User: The target is endocuticle structural glycoprotein ABD-5 from Locusta migratoria.

Target sequence: QTGKDATIVELTNDNDGLGQYNFAYRTSDGIARQEQGALKNAGSENEALEVQGSYTYKGVDGKDYTVTFVANENGYQPRVQS

Starting minibinder sequence: SEIRELLELELELLKSFLKSSPDISEEEGISIAFSFLQTQVVAYAGNRSSKESKALRRAFYKAVKEKAKTVEDVVEIGEEFLELLQ

Predicted structure:
């Protein structure tokens, strides 16, 4: 049962309540993720969330992959690295 | 598509993280799930107008604030929104 019960080895979760947040975690089974989010033009008609982040995972081929991304009003814009 | 496959992978990774994280309080788990699912809603809404994308994100926030009591509630609400966007 070891290995299917991943544990958190790192966790950060900060939210300023004003539309900015950042969180990151890493697990014992090799998942890692971090992201920062912010509201652009908060309170206006043009208010939009923008998130920038990355995550690492092990693919089915056994290789480690890192995805960096931006998610905003234009959708999801990833870049995959191995 | 490659983008959709990555978004689906991210959601499965989040679900796995939340299930395997007994050290996270329910309150913190809700916060993390909300932030993640909010990002997913924004990602899926990207081919819509800015006004529509904002409305969807704010509707998701309102639904979570009014209805969610557990981490699972946030995930379920988020998945409902993503289903509408597909």
């Amino acid at each position: 049962q070891t290995g299917k019960d991943a544990t958190i080895v790192e966790l950060t979760n900060d939210n300023d309540g004003l539309g900015q947040y950042n969180f990151a975690y890493r697990t014992s089974d090799g998942i890692a993720r971090q992201e920062q989010g912010a509201l652009k033009n908060a309170g206006s008609e043009n208010e939009a969330l923008e998130v920038q982040g990355s995550y690492t995972y092990k693919g089915v081929d056994g290789k480690d992959y890192t995805v960096t991304f931006v998610a905003n009003e234009n959708g999801y814009q990833p870049r995959v690295q191995s | 598509s490659e983008i959709r496959e990555l978004l689906e992978l991210e959601l499965e990774l989040l679900k796995s993280f939340l299930k395997s994280s007994p050290d996270i309080s329910e309150e913190e788990g809700i916060s993390i799930a909300f932030s993640f699912l909010q990002t997913q809603v924004v990602a899926y809404a990207g081919n819509r107008s800015s006004k529509e994308s904002k409305a969807l994100r704010r509707a998701f926030y309102k639904a979570v604030k009014e209805k969610a009591k557990t981490v699972e509630d946030v995930v379920e609400i988020g998945e409902e929104f993503l289903e509408l966007l597909q």

Advisor: Structures and outcomes here are computed rather than measured, with each binding change reflecting how a prediction model rates that variant's interface.

User: What does L6N do to the binder?

Advisor: Predicted binding is greatly reduced. L6, in the binder's first helix, lies against the target's Y76, P78 and V80, while asparagine finds no lasting partner. The binder shifts, and its I3 and L7 also lose their hold on that patch. A polar amide is probably a poor match for such a hydrophobic surface.

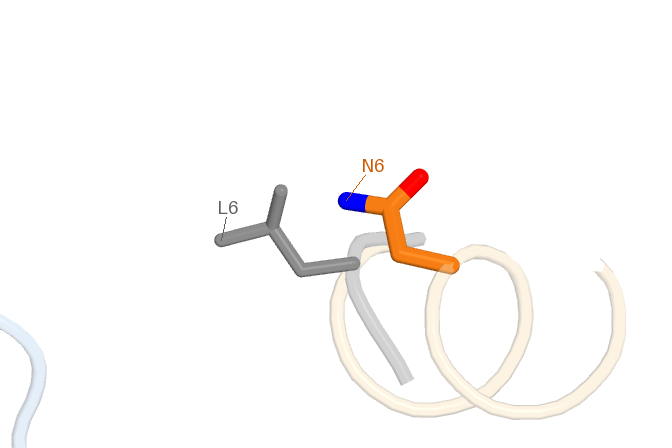
L6N, with the old binder overlaid on the new pose, the old side chain gray and the new one orange; target residues, blue in these close-ups, are too distant to appear. Each close-up shows one of several predicted models, with close polar atoms joined by dashes; the text counts only contacts that most of the models share.

User: What about E10L, in the same helix?

Advisor: This candidate ranks far lower. The binder's E10 forms a salt bridge with the target's R33 and hydrogen bonds to its Y55 and Y76. Leucine can do neither, which may explain the result, though the model cannot place this variant reliably enough to describe its contacts.

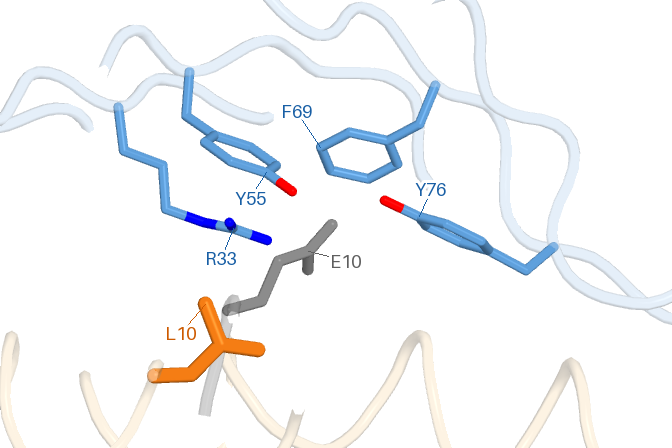
E10L, overlaid on the earlier design's pose, with target residues R33, Y55, F69 and Y76.

User: And E10I?

Advisor: It is a poorer predicted binder than the parent sequence, the best design so far. Isoleucine keeps none of the glutamate's contacts, and the binder settles differently, with its I3 and L6 leaving the target's P78. Both hydrophobic replacements remove the negative charge, suggesting that the target's R33 needs an acidic partner.

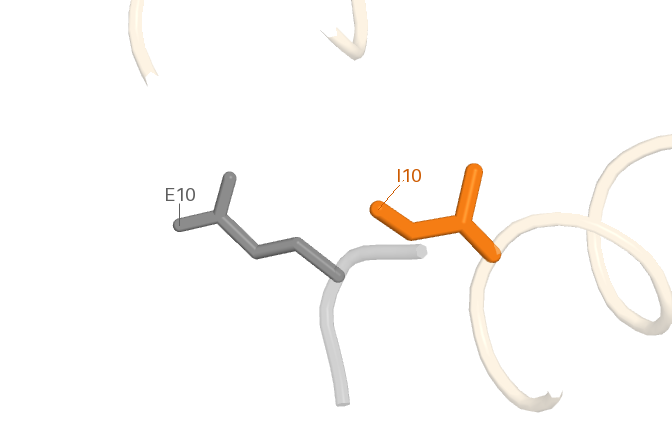
E10I, with the old binder overlaid on the new pose and no target residue near enough to draw.

User: How does L14V fare?

Advisor: Predicted binding is essentially unchanged. The binder's L14, in the first helix, has no consistent partner, and valine only grazes the target's Y25 and R33. There seems to be little to lose by shortening this side chain. The parent sequence stays as it is.

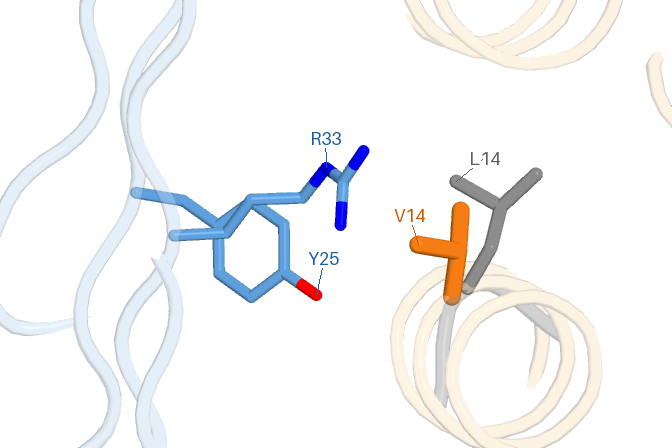
L14V beside the target's Y25 and R33.

User: What happens next door, with L13I?

Advisor: The swap brings a predicted loss. The binder's L13 rests against the target's I31 and Y55, whereas isoleucine keeps I31 but trades Y55 for Y57. The binder's E10 also loses its packing against the target's Y76. The two side chains are equal in size, so branching closer to the backbone is the likely problem.

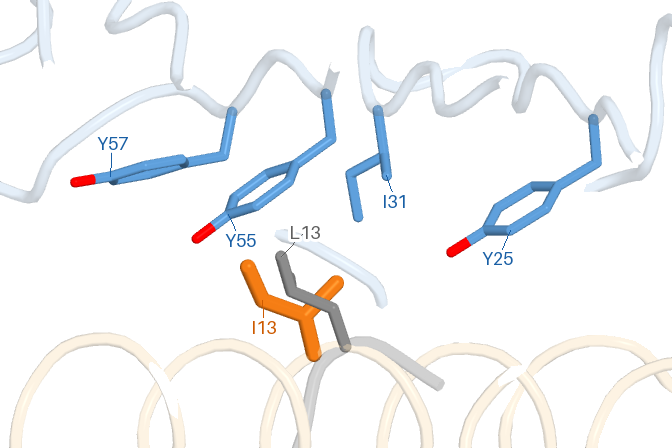
L13I among the target's Y25, I31, Y55 and Y57.

User: Does S20D make a difference?

Advisor: It ranks about level with the parent sequence and is not kept. At the end of the binder's first helix, serine just brushes the target's A6, and aspartate just brushes its G3. The position appears too peripheral for the added charge to matter.

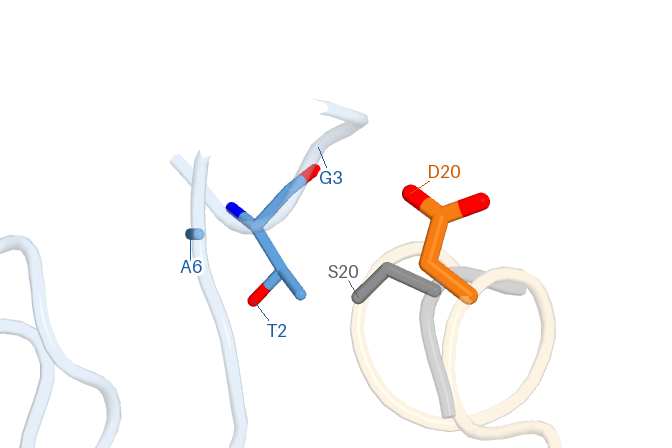
S20D near the target's T2, G3 and A6.

User: What does Q38R do in the binder's second helix?

Advisor: Predicted binding is improved, and this candidate becomes the parent sequence. Glutamine contacts the target's L49, while arginine keeps that contact and also reaches its Y21. The longer side chain, with a flat charged tip that suits aromatic rings, plausibly bridges the two. The gain comes even though the binder's R58 loses its salt bridge to the target's E47.

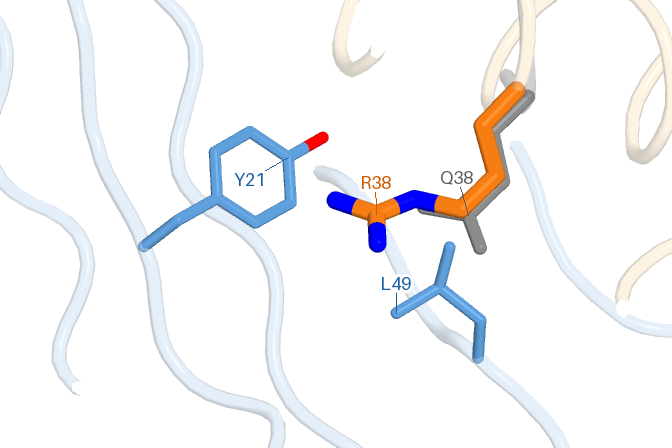
Q38R with the target's Y21 and L49.

User: What if R48L is added to that?

Advisor: The result is expected to be a weaker binder. R48, in a binder loop, only skims the target's E73. With leucine, the backbones of binder residues 47 and 48 hydrogen bond to the backbone of E73, but the binder's R38 loses the target's Y21, and its V42 loses L49 and A71. The new loop pairing may come at the expense of the second helix's fit.

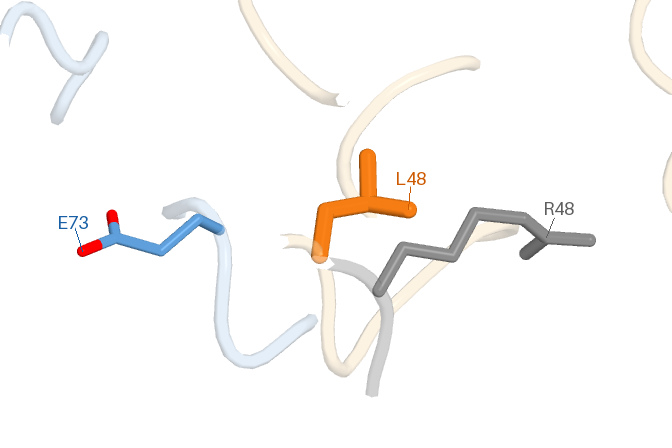
R48L next to the target's E73.

User: How about F17M?

Advisor: It ranks lower than the parent sequence. F17, in the binder's first helix, spans the target's I8, Y25 and T27, and methionine holds only I8 and Y25. The binder's E28 also loses its hydrogen bond to the target's N13. A broad, rigid ring probably covers this surface better than a flexible chain.

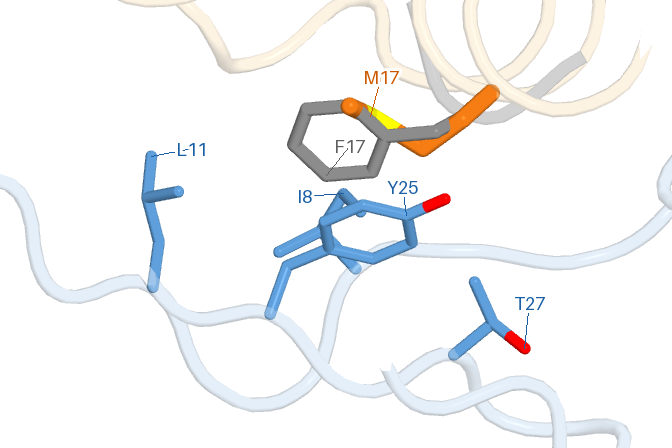
F17M with the target's I8, L11, Y25 and T27.

User: And L9V?

Advisor: Predicted binding is reduced. Both leucine and valine touch the target's Y57 from the binder's first helix, so the direct contact does not explain the drop. Other contacts rearrange, with the binder's L13 leaving the target's I31 and its S31 losing a hydrogen bond to the target's N13. The shorter side chain may subtly change how the helix sits.

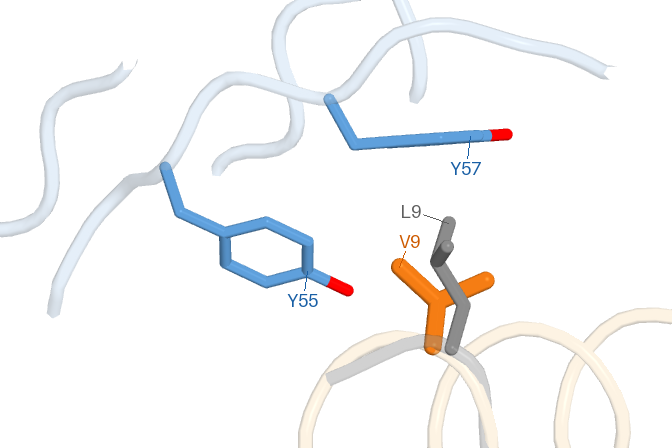
L9V beside the target's Y55 and Y57.

User: What comes of I32V?

Advisor: A large predicted loss follows. From the binder's second helix, I32 touches the target's N13 and F23, but valine reaches only F23. Nearby, the binder's E28 comes away from N13 and its S35 from the target's Y21. Valine is just one carbon smaller, which suggests that this spot depends on a very close fit.

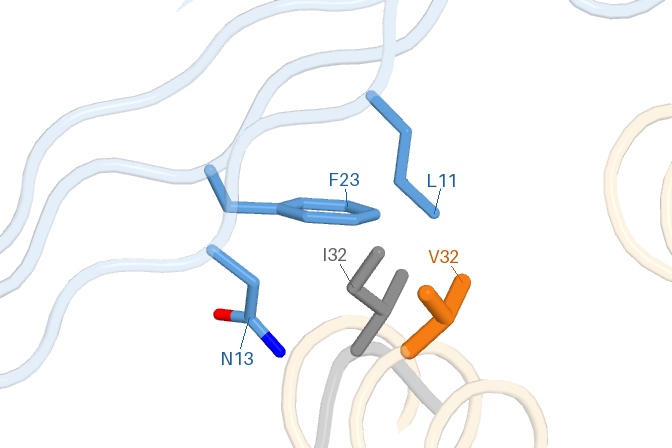
I32V with the target's L11, N13 and F23.

User: Going back to binder position 14, what does L14Q do?

Advisor: Predicted binding holds about steady, so the parent sequence keeps leucine. That leucine makes only glancing contact with the target's Y25, whereas glutamine hydrogen bonds to Y25 and lies against both it and R33. The extra contacts bring no clear benefit, and together with the valine result they point to a tolerant position.

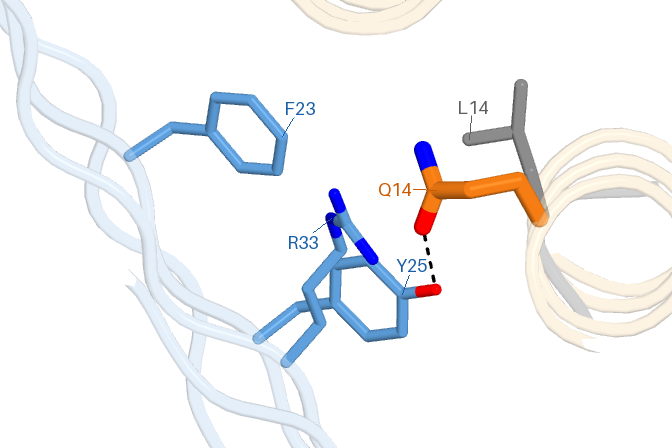
L14Q near the target's F23, Y25 and R33.

User: How does L7V compare?

Advisor: It is a much poorer predicted binder. L7, in the binder's first helix, leans on the target's Y76, and valine makes no persistent contact. The binder's I3 and L6 also lose the target's P78 and V80, respectively. Leucine's fit against the tyrosine ring seems to steady this whole end of the helix.

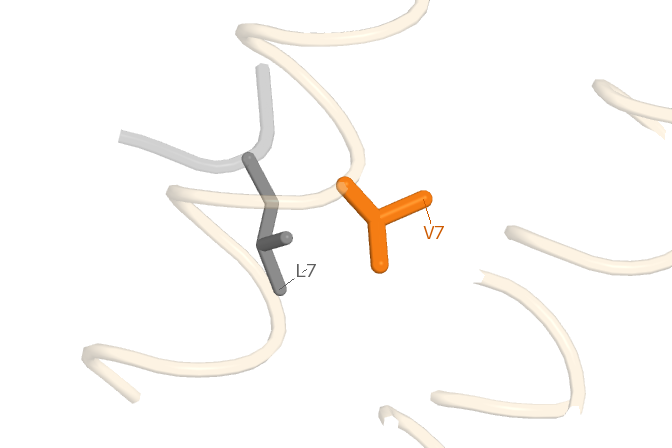
L7V, with the old binder overlaid on the new pose and no target residue within drawing range.

User: What about V42L?

Advisor: This candidate ranks lower. In the binder's second helix, valine and leucine touch the same target residues, L49, A71 and N72. Farther along the helix, however, the binder's S35 loses the target's F23, and its S31 loses the hydrogen bond to N13. The extra bulk may nudge the helix out of place without reaching any new partner.

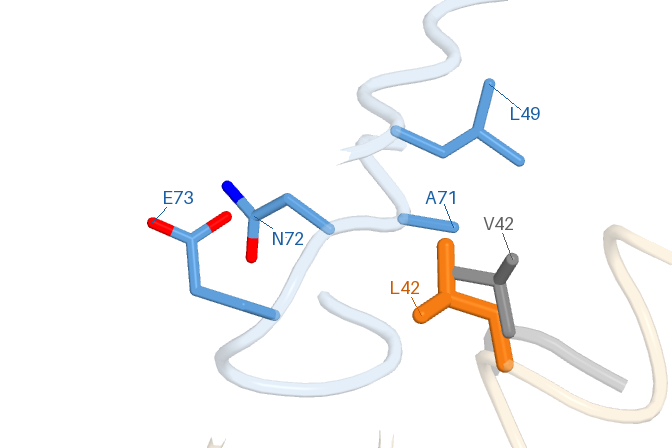
V42L among the target's L49, A71, N72 and E73.

User: What does E10D do?

Advisor: Predicted binding is improved, and the swap joins Q38R in the parent sequence. Aspartate keeps the salt bridge to the target's R33 and the contact with its Y55, while giving up glutamate's hydrogen bond and packing with Y76. The binder's L6 gains a backbone hydrogen bond to Y55, its L9 reaches the same tyrosine, and its F36 meets the target's F23. Unlike leucine and isoleucine, aspartate preserves the charge, and its shorter length may let the helix sit closer.

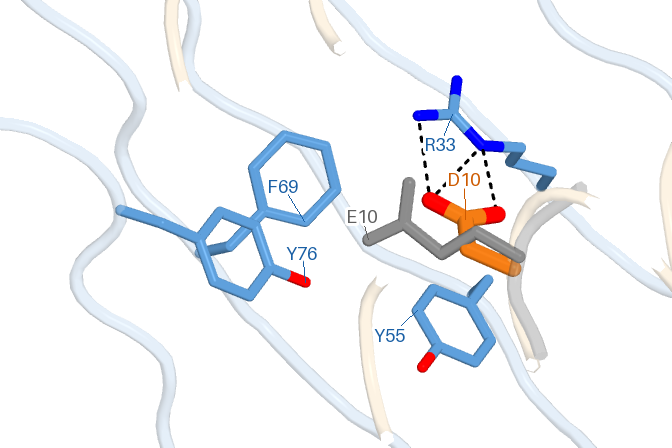
E10D with the target's R33, Y55, F69 and Y76.

User: And S53Q, in the binder's third helix?

Advisor: This is expected to be a stronger binder, and it becomes the parent sequence. Serine has no regular contact, but glutamine lies against the target's E73 and hydrogen bonds to its backbone. The binder's R57 also trades contact with the target's L49 for a hydrogen bond to the backbone of E47. The longer polar side chain appears to bridge a gap to the target's loop that serine cannot.

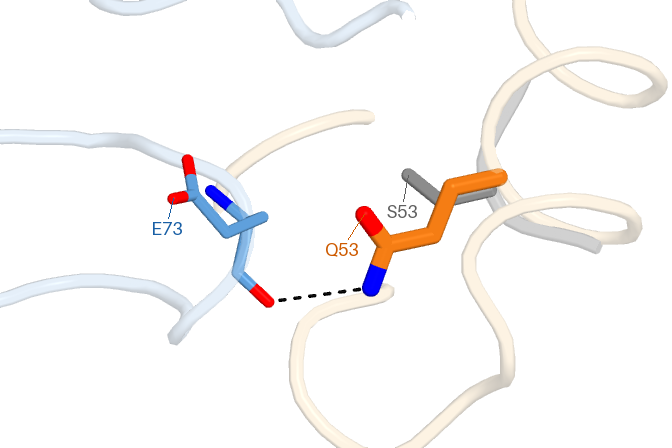
S53Q beside the target's E73.

User: How does E28Y turn out?

Advisor: Predicted binding is reduced. In the current parent sequence, E28 of the second helix only lightly touches the target's L11 and N13. Tyrosine lies against both and hydrogen bonds to the backbone of N13. These added contacts do not account for the loss, and they show that a fuller interface need not rank higher.

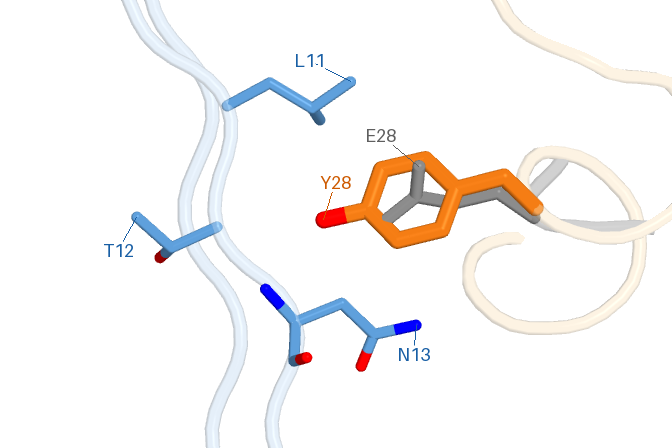
E28Y with the target's L11, T12 and N13.

User: What happens with L7Y?

Advisor: It ranks far below the parent sequence. Tyrosine does not maintain the contact that the binder's L7 makes with the target's Y76, and the binder's F36 loses the target's F23. Since both the smaller valine and the larger tyrosine bring large predicted losses, the site seems to call for leucine's particular size and shape.

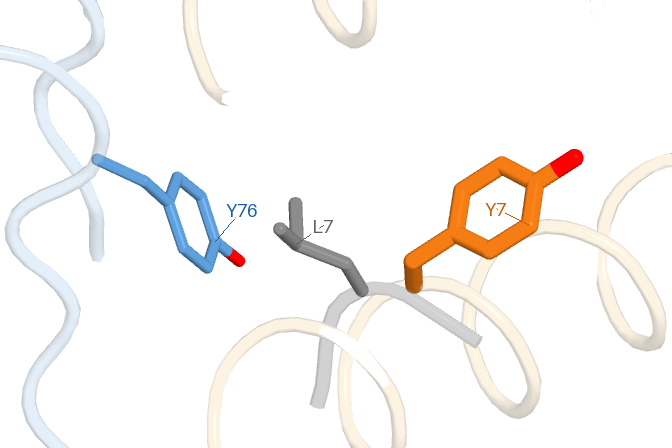
L7Y near the target's Y76.

User: And S35V?

Advisor: The swap gives a predicted loss. S35, in the binder's second helix, sits against the target's Y21 and F23, and valine keeps only Y21. The binder's I32 also loses the target's N13, and its F36 loses F23. A branched side chain may be too bulky where the helix approaches these rings.

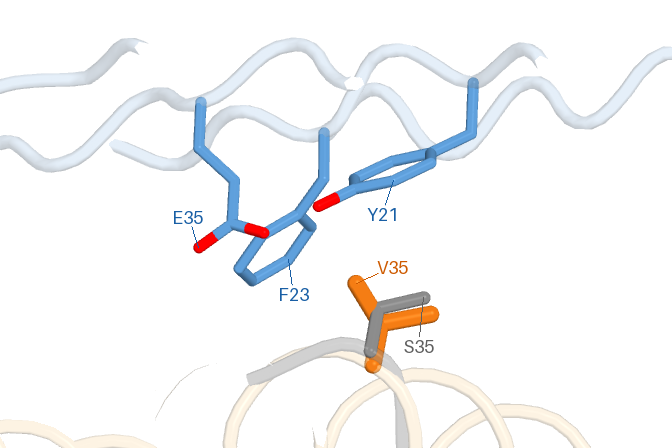
S35V with the target's Y21, F23 and E35.

User: Which design ranks highest overall?

Advisor: The one carrying E10D+Q38R+S53Q. It ranks far above the starting design, and its interface is predicted with confidence.

Final binder sequence: SEIRELLELDLELLKSFLKSSPDISEEEGISIAFSFLRTQVVAYAGNRSSKEQKALRRAFYKAVKEKAKTVEDVVEIGEEFLELLQ

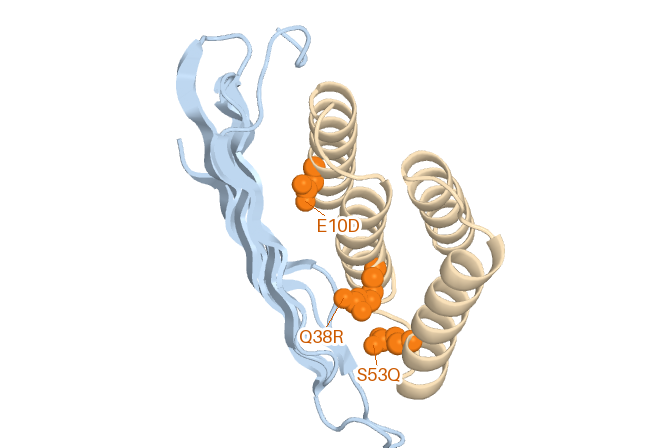
The whole final complex, with the target pale blue, the binder pale orange and the side chains that differ from the start shown as orange spheres.

User: What does this target want from a binder?

Advisor: The predictions favor closely fitted hydrophobic side chains around an acidic anchor. In the binder's first helix, that means leucine at 6 and 7 for the target's Y76, P78 and V80 patch, leucine at 9 and 13 for its I31, Y55 and Y57, and phenylalanine at 17 across its I8, Y25 and T27. Binder position 10 needs a negative charge facing the target's R33, with aspartate ranking above glutamate.

In the second helix, they favor isoleucine at 32 and a small serine at 35 against the target's F23, arginine at 38 spanning its Y21 and L49, and a compact valine at 42. In the third, glutamine at 53 supplies the reach to hydrogen bond with the backbone of the target's E73. Binder positions 14 and 20 tolerate the swaps tried.

The predictions argue against removing the charge at binder position 10, putting a polar amide at 6, reshaping the leucine at 7 or 13, shrinking 9, 17 or 32, and enlarging 35 or 42. They also disfavor tyrosine at 28 and leucine at 48, even though both add hydrogen bonds to the target.